The binder covered an exposed strand edge and the neighbouring helical surface of a UspA domain-containing protein from Eubacteriales. All structures and effects described here come from computer predictions evaluated at the interface, and none was measured.

Target: MNQPSVVVCVTDQQSCVRLIHEGSRISVENSLPLYVLSVVPLKVAPRSCGEALEYLFSASREAGAEMTVFYHCDVLSTALSFIHKRNAAHVVLGQGSTADSSFIKGMMEGCGASIHVVDKNGSKTDYPTSARLDYNRGA

Starting binder: MSEIEIEINITPSKDEDGLPKITIKLKLTNVSDEEFKKLAEKYKKNKFAKKVIPDPFKGDIRIYLKDFPLGDKIKDAFEEVFEFVEEN

Structure prediction before any mutation:
């Protein structure tokens, strides 16, 4: 049986290290494996920041996390497929660069994991599965 | 003609040489058997590839990389894939 996990969704920005730190905290608190995921649209792949990805890889390795990068045209579908494959119980998202409202809504509708949104100031908003009725009401 | 999904996995565990395990998985759709074989052989000759395992039944090619900086080598790997697809 697949063990539940924590999945952190990042972009190729060094500031996303705070998302990995939050994912690590959740991983330790719940004794769950930690995965870091980045989905890069194919059209921007040549402009992807290699220095940022190396920094995030180092942070992921220090946290004991496997890091996966996809280059694909369908970002939401790819992220949801990965989250399902890893049996995620918790998903960590950044506000702004990694998750606009459309992406966050898609994650709320598409997976059963508890969702943790971390803004640029480090403030956290948690959406347990039972608390999602208002966010998903337009479905 | 063909669609390629690129998945790059970086694990914290180490391979036999004590290096991080870095893999690229190319999942190919709408690609002929001949095109699949050509791409697999091209990656077996790639200087960054430690080991290449094609799986024609699943339509994927798994490439184990020698340890190197991620950003520059990903760029080179994508250019080779896109050049191959454009040539065929």
């Amino acid at each position: 049986m697949n063990q539940p996990s924590v999945v952190v969704c990042v972009t190729d920005q060094q500031s996303c290290v705070r998302l990995i730190h939050e994912g690590s905290r959740i991983s330790v608190e719940n004794s769950l494996p930690l995965y870091v995921l980045s989905v890069v649209p194919l059209k921007v792949a040549p402009r992807s920041c290699g220095e940022a990805l190396e920094y995030l890889f180092s942070a992921s390795r220090e946290a004991g996390a496997e890091m996966t990068v996809f280059y694909h045209c369908d970002v939401l579908s790819t992220a949801l497929s990965f989250i399902h494959k890893r049996n995620a119980a918790h998903v960590v998202l950044g506000q702004g660069s990694t998750a606009d409202s459309s992406f966050i809504k898609g994650m709320m509708e598409g997976c059963g994991a508890s969702i943790h949104v971390v803004d640029k100031n480090g403030s956290k908003t948690d959406y347990p599965t039972s608390a999602r009725l208002d966010y998903n009401r337009g479905a | 003609m063909s669609e390629i999904e690129i998945e790059i996995n970086i694990t914290p565990s180490k391979d036999e040489d004590g290096l991080p395990k870095i893999t690229i998985k190319l999942k190919l759709t709408n690609v002929s058997d001949e095109e699949f074989k050509k791409l697999a052989e091209k990656y077996k000759k790639n200087k960054f590839a430690k080991k290449v395992i094609p799986d024609p039944f699943k339509g994927d090619i798994r490439i184990y990389l020698k340890d190197f900086p991620l950003g520059d080598k990903i760029k080179d790997a994508f250019e080779e894939v896109f050049e191959f697809v454009e040539e065929n």

The binder's first strand paired with target M67, V69 and Y71 through backbone hydrogen bonds, while its second helix and the preceding loop reached target P46, E54 and Y71. Mutations always refer to the binder, and each mutant was compared with the baseline, the best design up to that point.

## Mutant 1

With E5→R, N9→Y, L70→Y and K75→W, the modelled interaction got weaker. W75 lay against target G50, L53, E54 and V69, and Y9 hydrogen-bonded to target K85. But the binder shifted, positions 70 and 75 lost their hydrogen bonds to the target, and R5 left target F70. The added aromatic bulk apparently did not compensate.

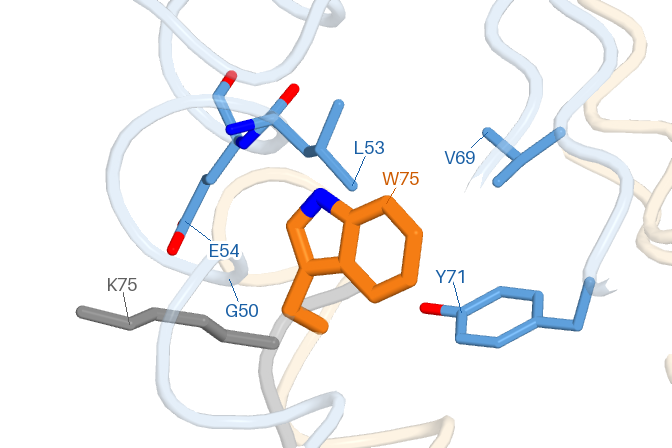
K75→W near target G50, L53, E54, V69 and Y71, with the old side chain gray, the new one orange and target residues blue. These views use one predicted model apiece and draw its polar contacts as dashes; only those that persist from model to model count as bonds in the text.

## Mutant 2

I6→K, P20→F and L70→A gave a poorer predicted binder. The pose moved, K6 lost isoleucine's backbone pairing and packing with target Y71, and A70 let go of target E54. F20 merely kept the contact with target F57. Loosened strand pairing was a plausible cost.

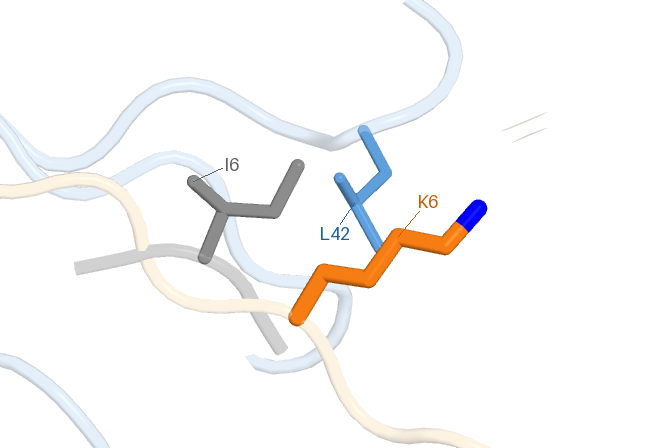
I6→K near target L42.

## Mutant 3

I8→L with P69→K came out behind in the prediction. L8 kept its backbone bond to target V69 but leaned on target F57 instead of Y71, while K69 remained peripheral. Leucine generally suits strands less well than beta-branched isoleucine, which may have mattered.

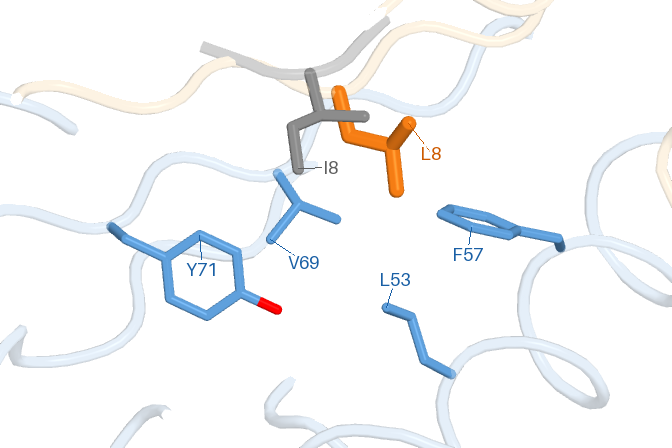
I8→L among target L53, F57, V69 and Y71.

## Mutant 4

D72→G and I74→L strengthened the modelled interaction and became the baseline. Both positions had been largely idle; in the shifted pose, both made backbone hydrogen bonds to target E54, and L74 also rested against it. Removing a negative charge near that glutamate, and adding glycine's flexibility, may have let the start of the helix settle there.

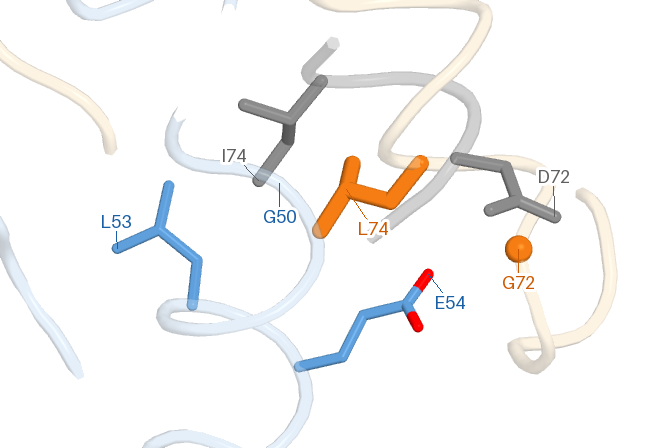
I74→L and D72→G by target G50, L53 and E54.

## Mutant 5

The prediction put I6→L, E7→Q and E79→K behind. L6 still paired with target Y71 but no longer reached P46. Q7 added contact with target T68, and K79 lost a faint one with target R47, whose charge it might repel. Binder E5 also lost its hydrogen bond to target H72.

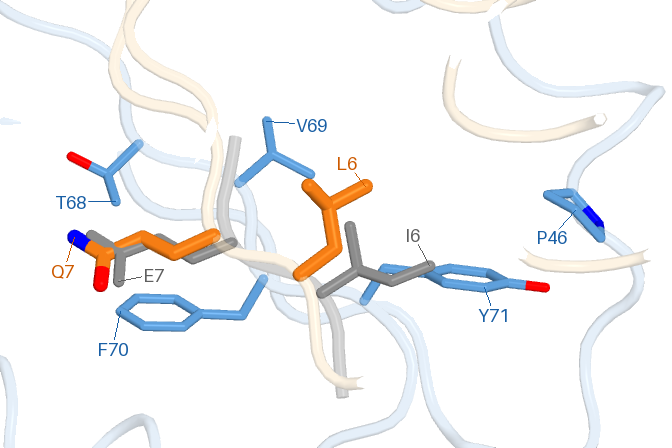
I6→L and E7→Q with target P46, T68, V69, F70 and Y71.

## Mutant 6

I4→V and E79→D left the modelled interaction essentially unchanged, and the baseline stayed. Before and after, position 4 only grazed target L42 and Y71, and position 79 target R47. Conservative swaps at the fringe seemed to matter little.

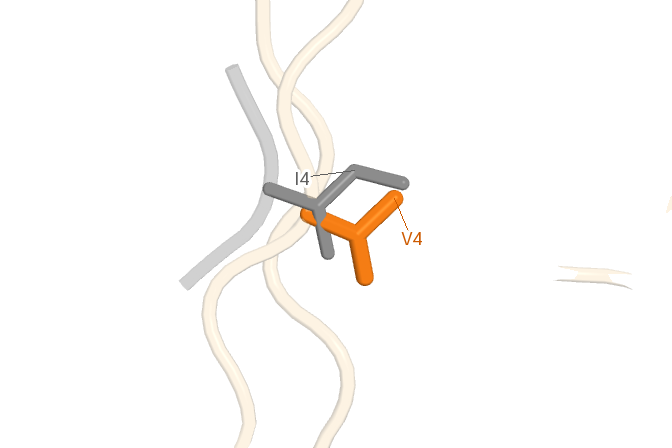
I4→V, with no target residue near enough to draw.

## Mutant 7

K21→E plus E83→A made a better predicted binder and was carried forward. Neither new residue held on to the target, so direct contacts did not explain it. Elsewhere, binder I22 and L74 gained contact with target F57, and binder L70 with target E54.

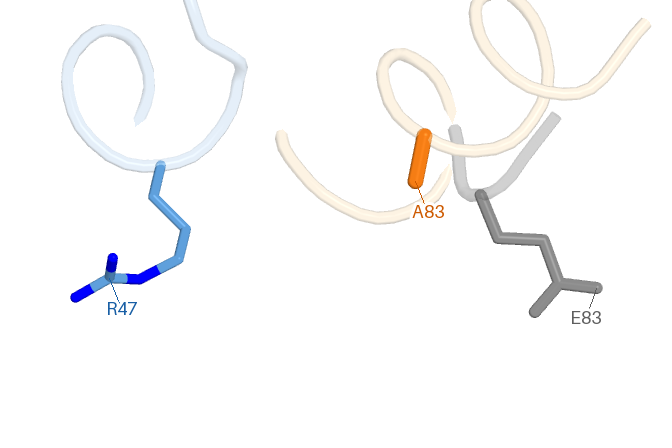
E83→A near target R47.

## Mutant 8

G71→H, G72→H and F82→V made the modelled interaction much weaker. The backbone bond to target E54 passed from position 72 to 71. F82 had spanned target P46, C49, L53 and Y71, whereas little V82 reached only P46. Binder I8 and I10 also lost packing on the target strand, suggesting a wider disturbance.

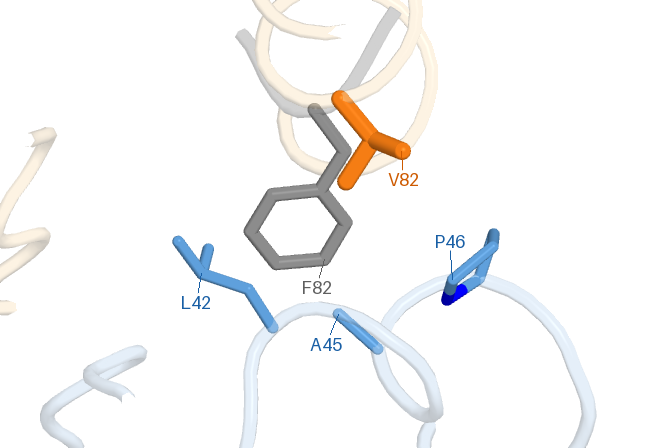
F82→V beside target L42, A45 and P46.

## Mutant 9

E7→N, F68→Y and E79→L fell far behind in the prediction. Binder E7 had lain against target F70, and binder E79 against target R47 and G50. The mutant could not be placed reliably, so its contacts offered no explanation.

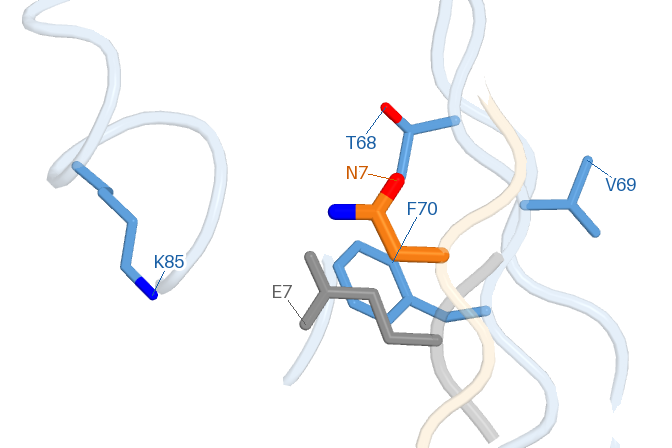
E7→N with target T68, V69, F70 and K85.

## Mutant 10

A poorer predicted binder resulted from K37→I and E79→K. Position 37 stayed off the interface, while K79 gave up glutamate's contacts with target R47 and G50. Putting a positive charge near that arginine was the likelier problem, though it was not tested alone.

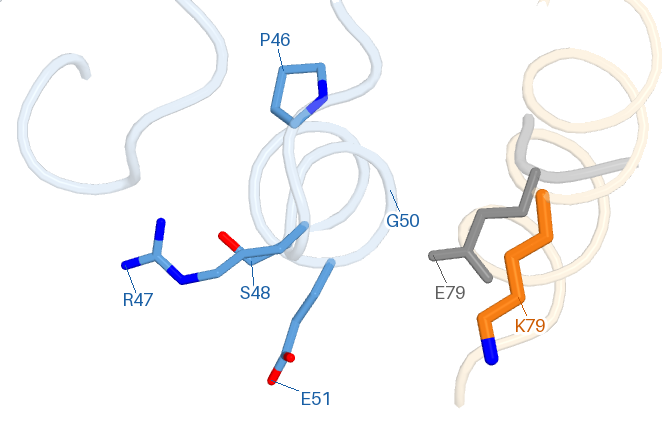
E79→K near target P46, R47, S48, G50 and E51.

## Mutant 11

After E79→Q and F82→L, the modelled interaction was far weaker. Q79 kept target R47 but lost G50, and L82 kept target P46 and Y71 but lost C49 and L53. Binder I8, I10 and P12 lost packing too, and a new salt bridge from binder K75 to target E51 evidently could not offset all this.

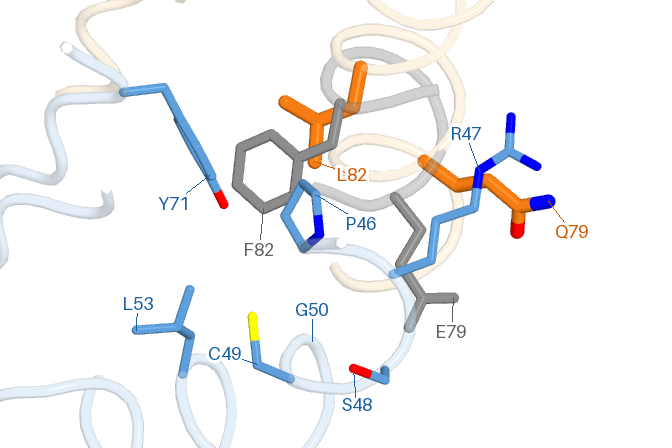
F82→L and E79→Q with target P46, R47, S48, C49, G50, L53 and Y71.

## Mutant 12

E7→I, F82→Y and A83→R came out well behind in the prediction. I7 still touched target F70 and R83 stayed clear, but Y82 left phenylalanine's site and only skimmed target L42 through A45. Its hydroxyl may not have fitted there. Binder I8, I10 and P12 again lost packing.

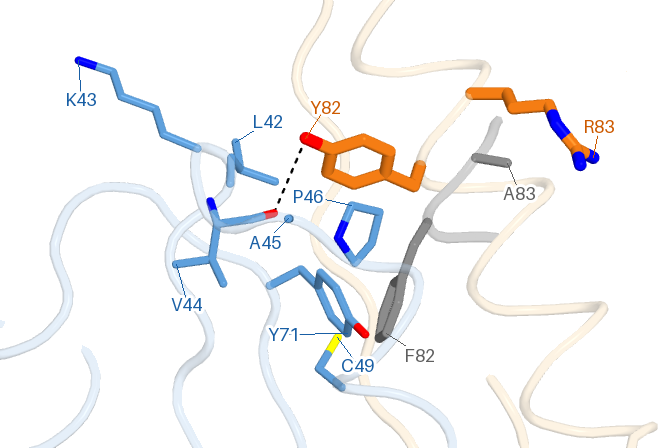
F82→Y and A83→R near target L42, K43, V44, A45, P46, C49 and Y71.

## Mutant 13

K75→G, F78→Y and F82→W produced a much poorer predicted binder. G75 traded packing along target G50, E51 and E54 for a backbone bond to E54. Y78 left target G50, L53 and V69 for P46 and a hydrogen bond to Y71, while W82 moved toward target L42. The larger rings may have forced the accompanying shift in pose.

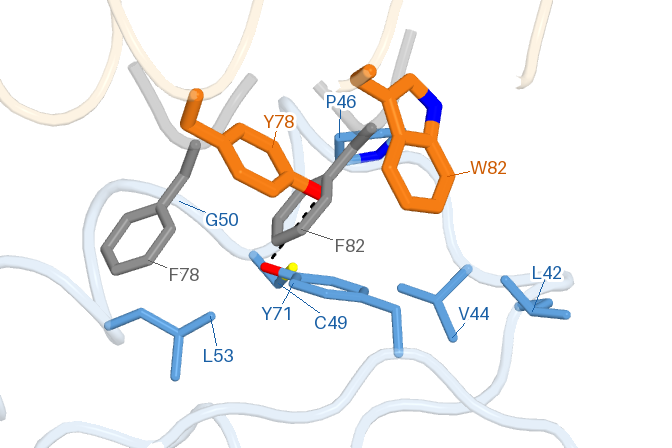
F78→Y and F82→W among target L42, V44, P46, C49, G50, L53 and Y71.

## Mutant 14

The modelled interaction weakened with I10→G and K75→S. G10 kept its backbone bond to target M67 but had no side chain to cover F57 and M67. S75 still touched target G50 and E51 and gained a backbone bond to E54, so the lost hydrophobic cover looked the likelier cause.

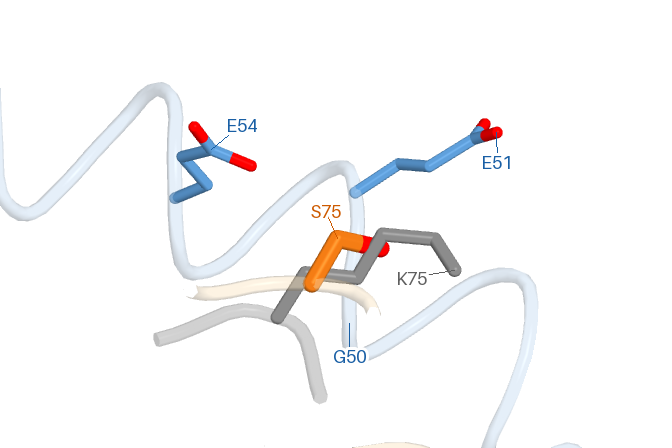
K75→S against target G50, E51 and E54.

## Mutant 15

I8→V, F82→R and A83→E came out ahead in the prediction and formed the new baseline. V8 kept its hold on target V69 and added Y71. R82 touched only target A45 and P46, and the restored E83 made no lasting contact. Binder E3 and E5 gained contacts with target C73, F70 and H72. A better-seated strand may have outweighed the lost ring, which was clearly dispensable here.

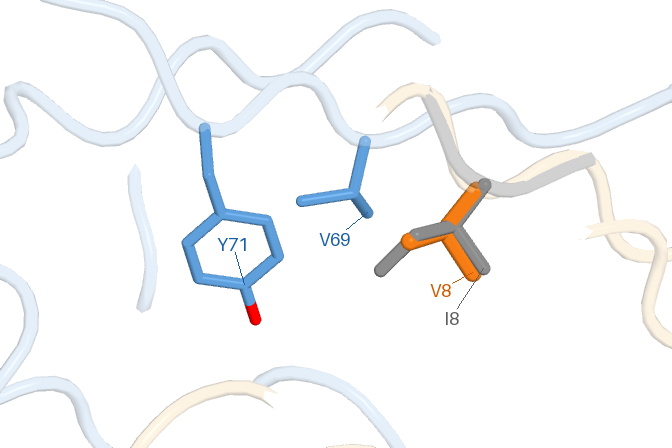
I8→V against target V69 and Y71.

## Mutant 16

Together, I4→L, L19→D, K73→S and V81→I gave a better predicted binder and were kept. L4 retained the contacts with target L42 and H72, and I81 that with target Y71; D19 and S73 stayed off or at the edge of the interface. Binder R82 gained a hydrogen bond to the backbone of target P46, but no single mutation could be credited.

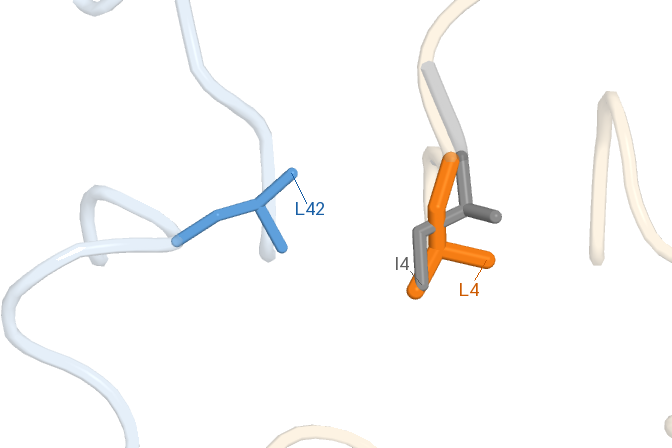
I4→L beside target L42.

## Mutant 17

E5→R with R82→E finished about level in the prediction and was not adopted. R5 lay on target F70 and H72 as glutamate had. E82 swapped the bond to target P46 for bonds to the backbone of C49 and G50. Either charge seemed workable there, perhaps because backbone offers both donors and acceptors.

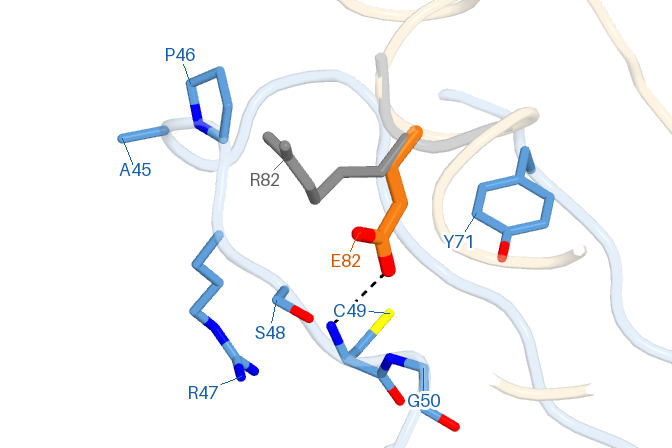
R82→E with target A45, P46, R47, S48, C49, G50 and Y71.

## Mutant 18

E7→Q, N9→T and I81→E left the modelled interaction much weaker. Q7 added contact with target T68, but T9 lost asparagine's hydrogen bond to it. E81 hydrogen-bonded to target Y71, placing a charge where a hydrophobic side chain had been. That may have unsettled the area, since binder L4 detached from target L42 and H72.

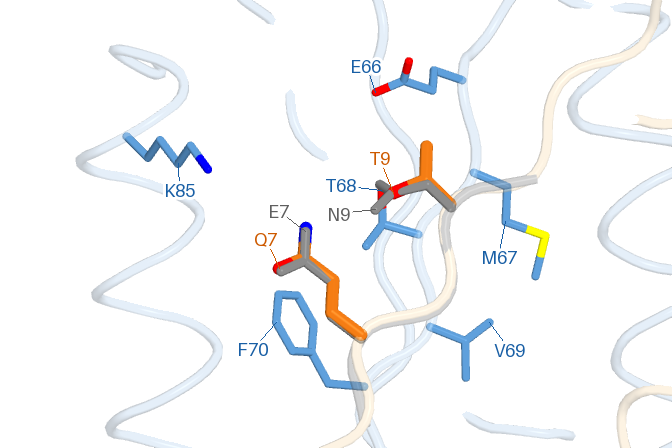
E7→Q and N9→T along target E66, M67, T68, V69, F70 and K85.

## What the predictions favored

Mutant 16 was the best overall, a far better predicted binder than the start, with a confidently modelled interface. Its net mutations were I4→L, I8→V, L19→D, K21→E, D72→G, K73→S, I74→L, V81→I and F82→R.

Final binder: MSELEIEVNITPSKDEDGDPEITIKLKLTNVSDEEFKKLAEKYKKNKFAKKVIPDPFKGDIRIYLKDFPLGGSLKDAFEEIREFVEEN

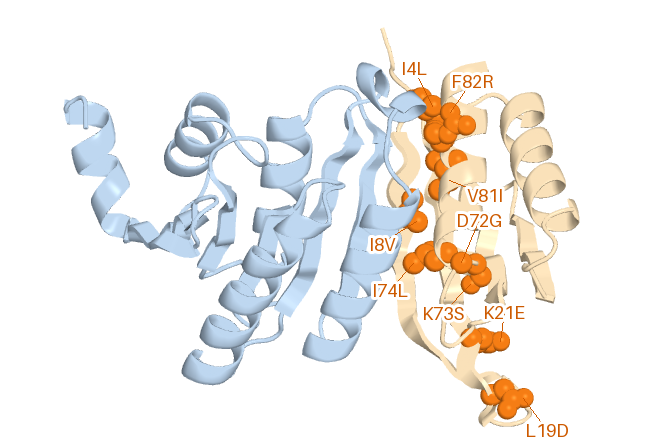
The final complex, with the target pale blue, the binder pale orange and side chains that differ from the start as orange spheres.

Mutations came in groups, so individual preferences were inferences. The predictions favored a strand paired with target M67, V69 and Y71, carrying beta-branched hydrophobic residues at binder positions 6, 8 and 10, with binder N9 bonding to target T68. They also favored glycine at binder position 72 and leucine at 74, presenting backbone to target E54. Binder I10, P12, I22 and L74 covered target F57, F78 sat on target G50, L53 and V69, and hydrophobic I81 met target Y71.

At binder position 82, phenylalanine served early, and arginine or glutamate bonding to target backbone served later; valine, leucine, tyrosine and tryptophan appeared only in much poorer predicted binders. The predictions also argued against replacing binder E7, putting lysine at position 79 near target R47, placing charge at 6 or 81, or stripping the side chain from position 10.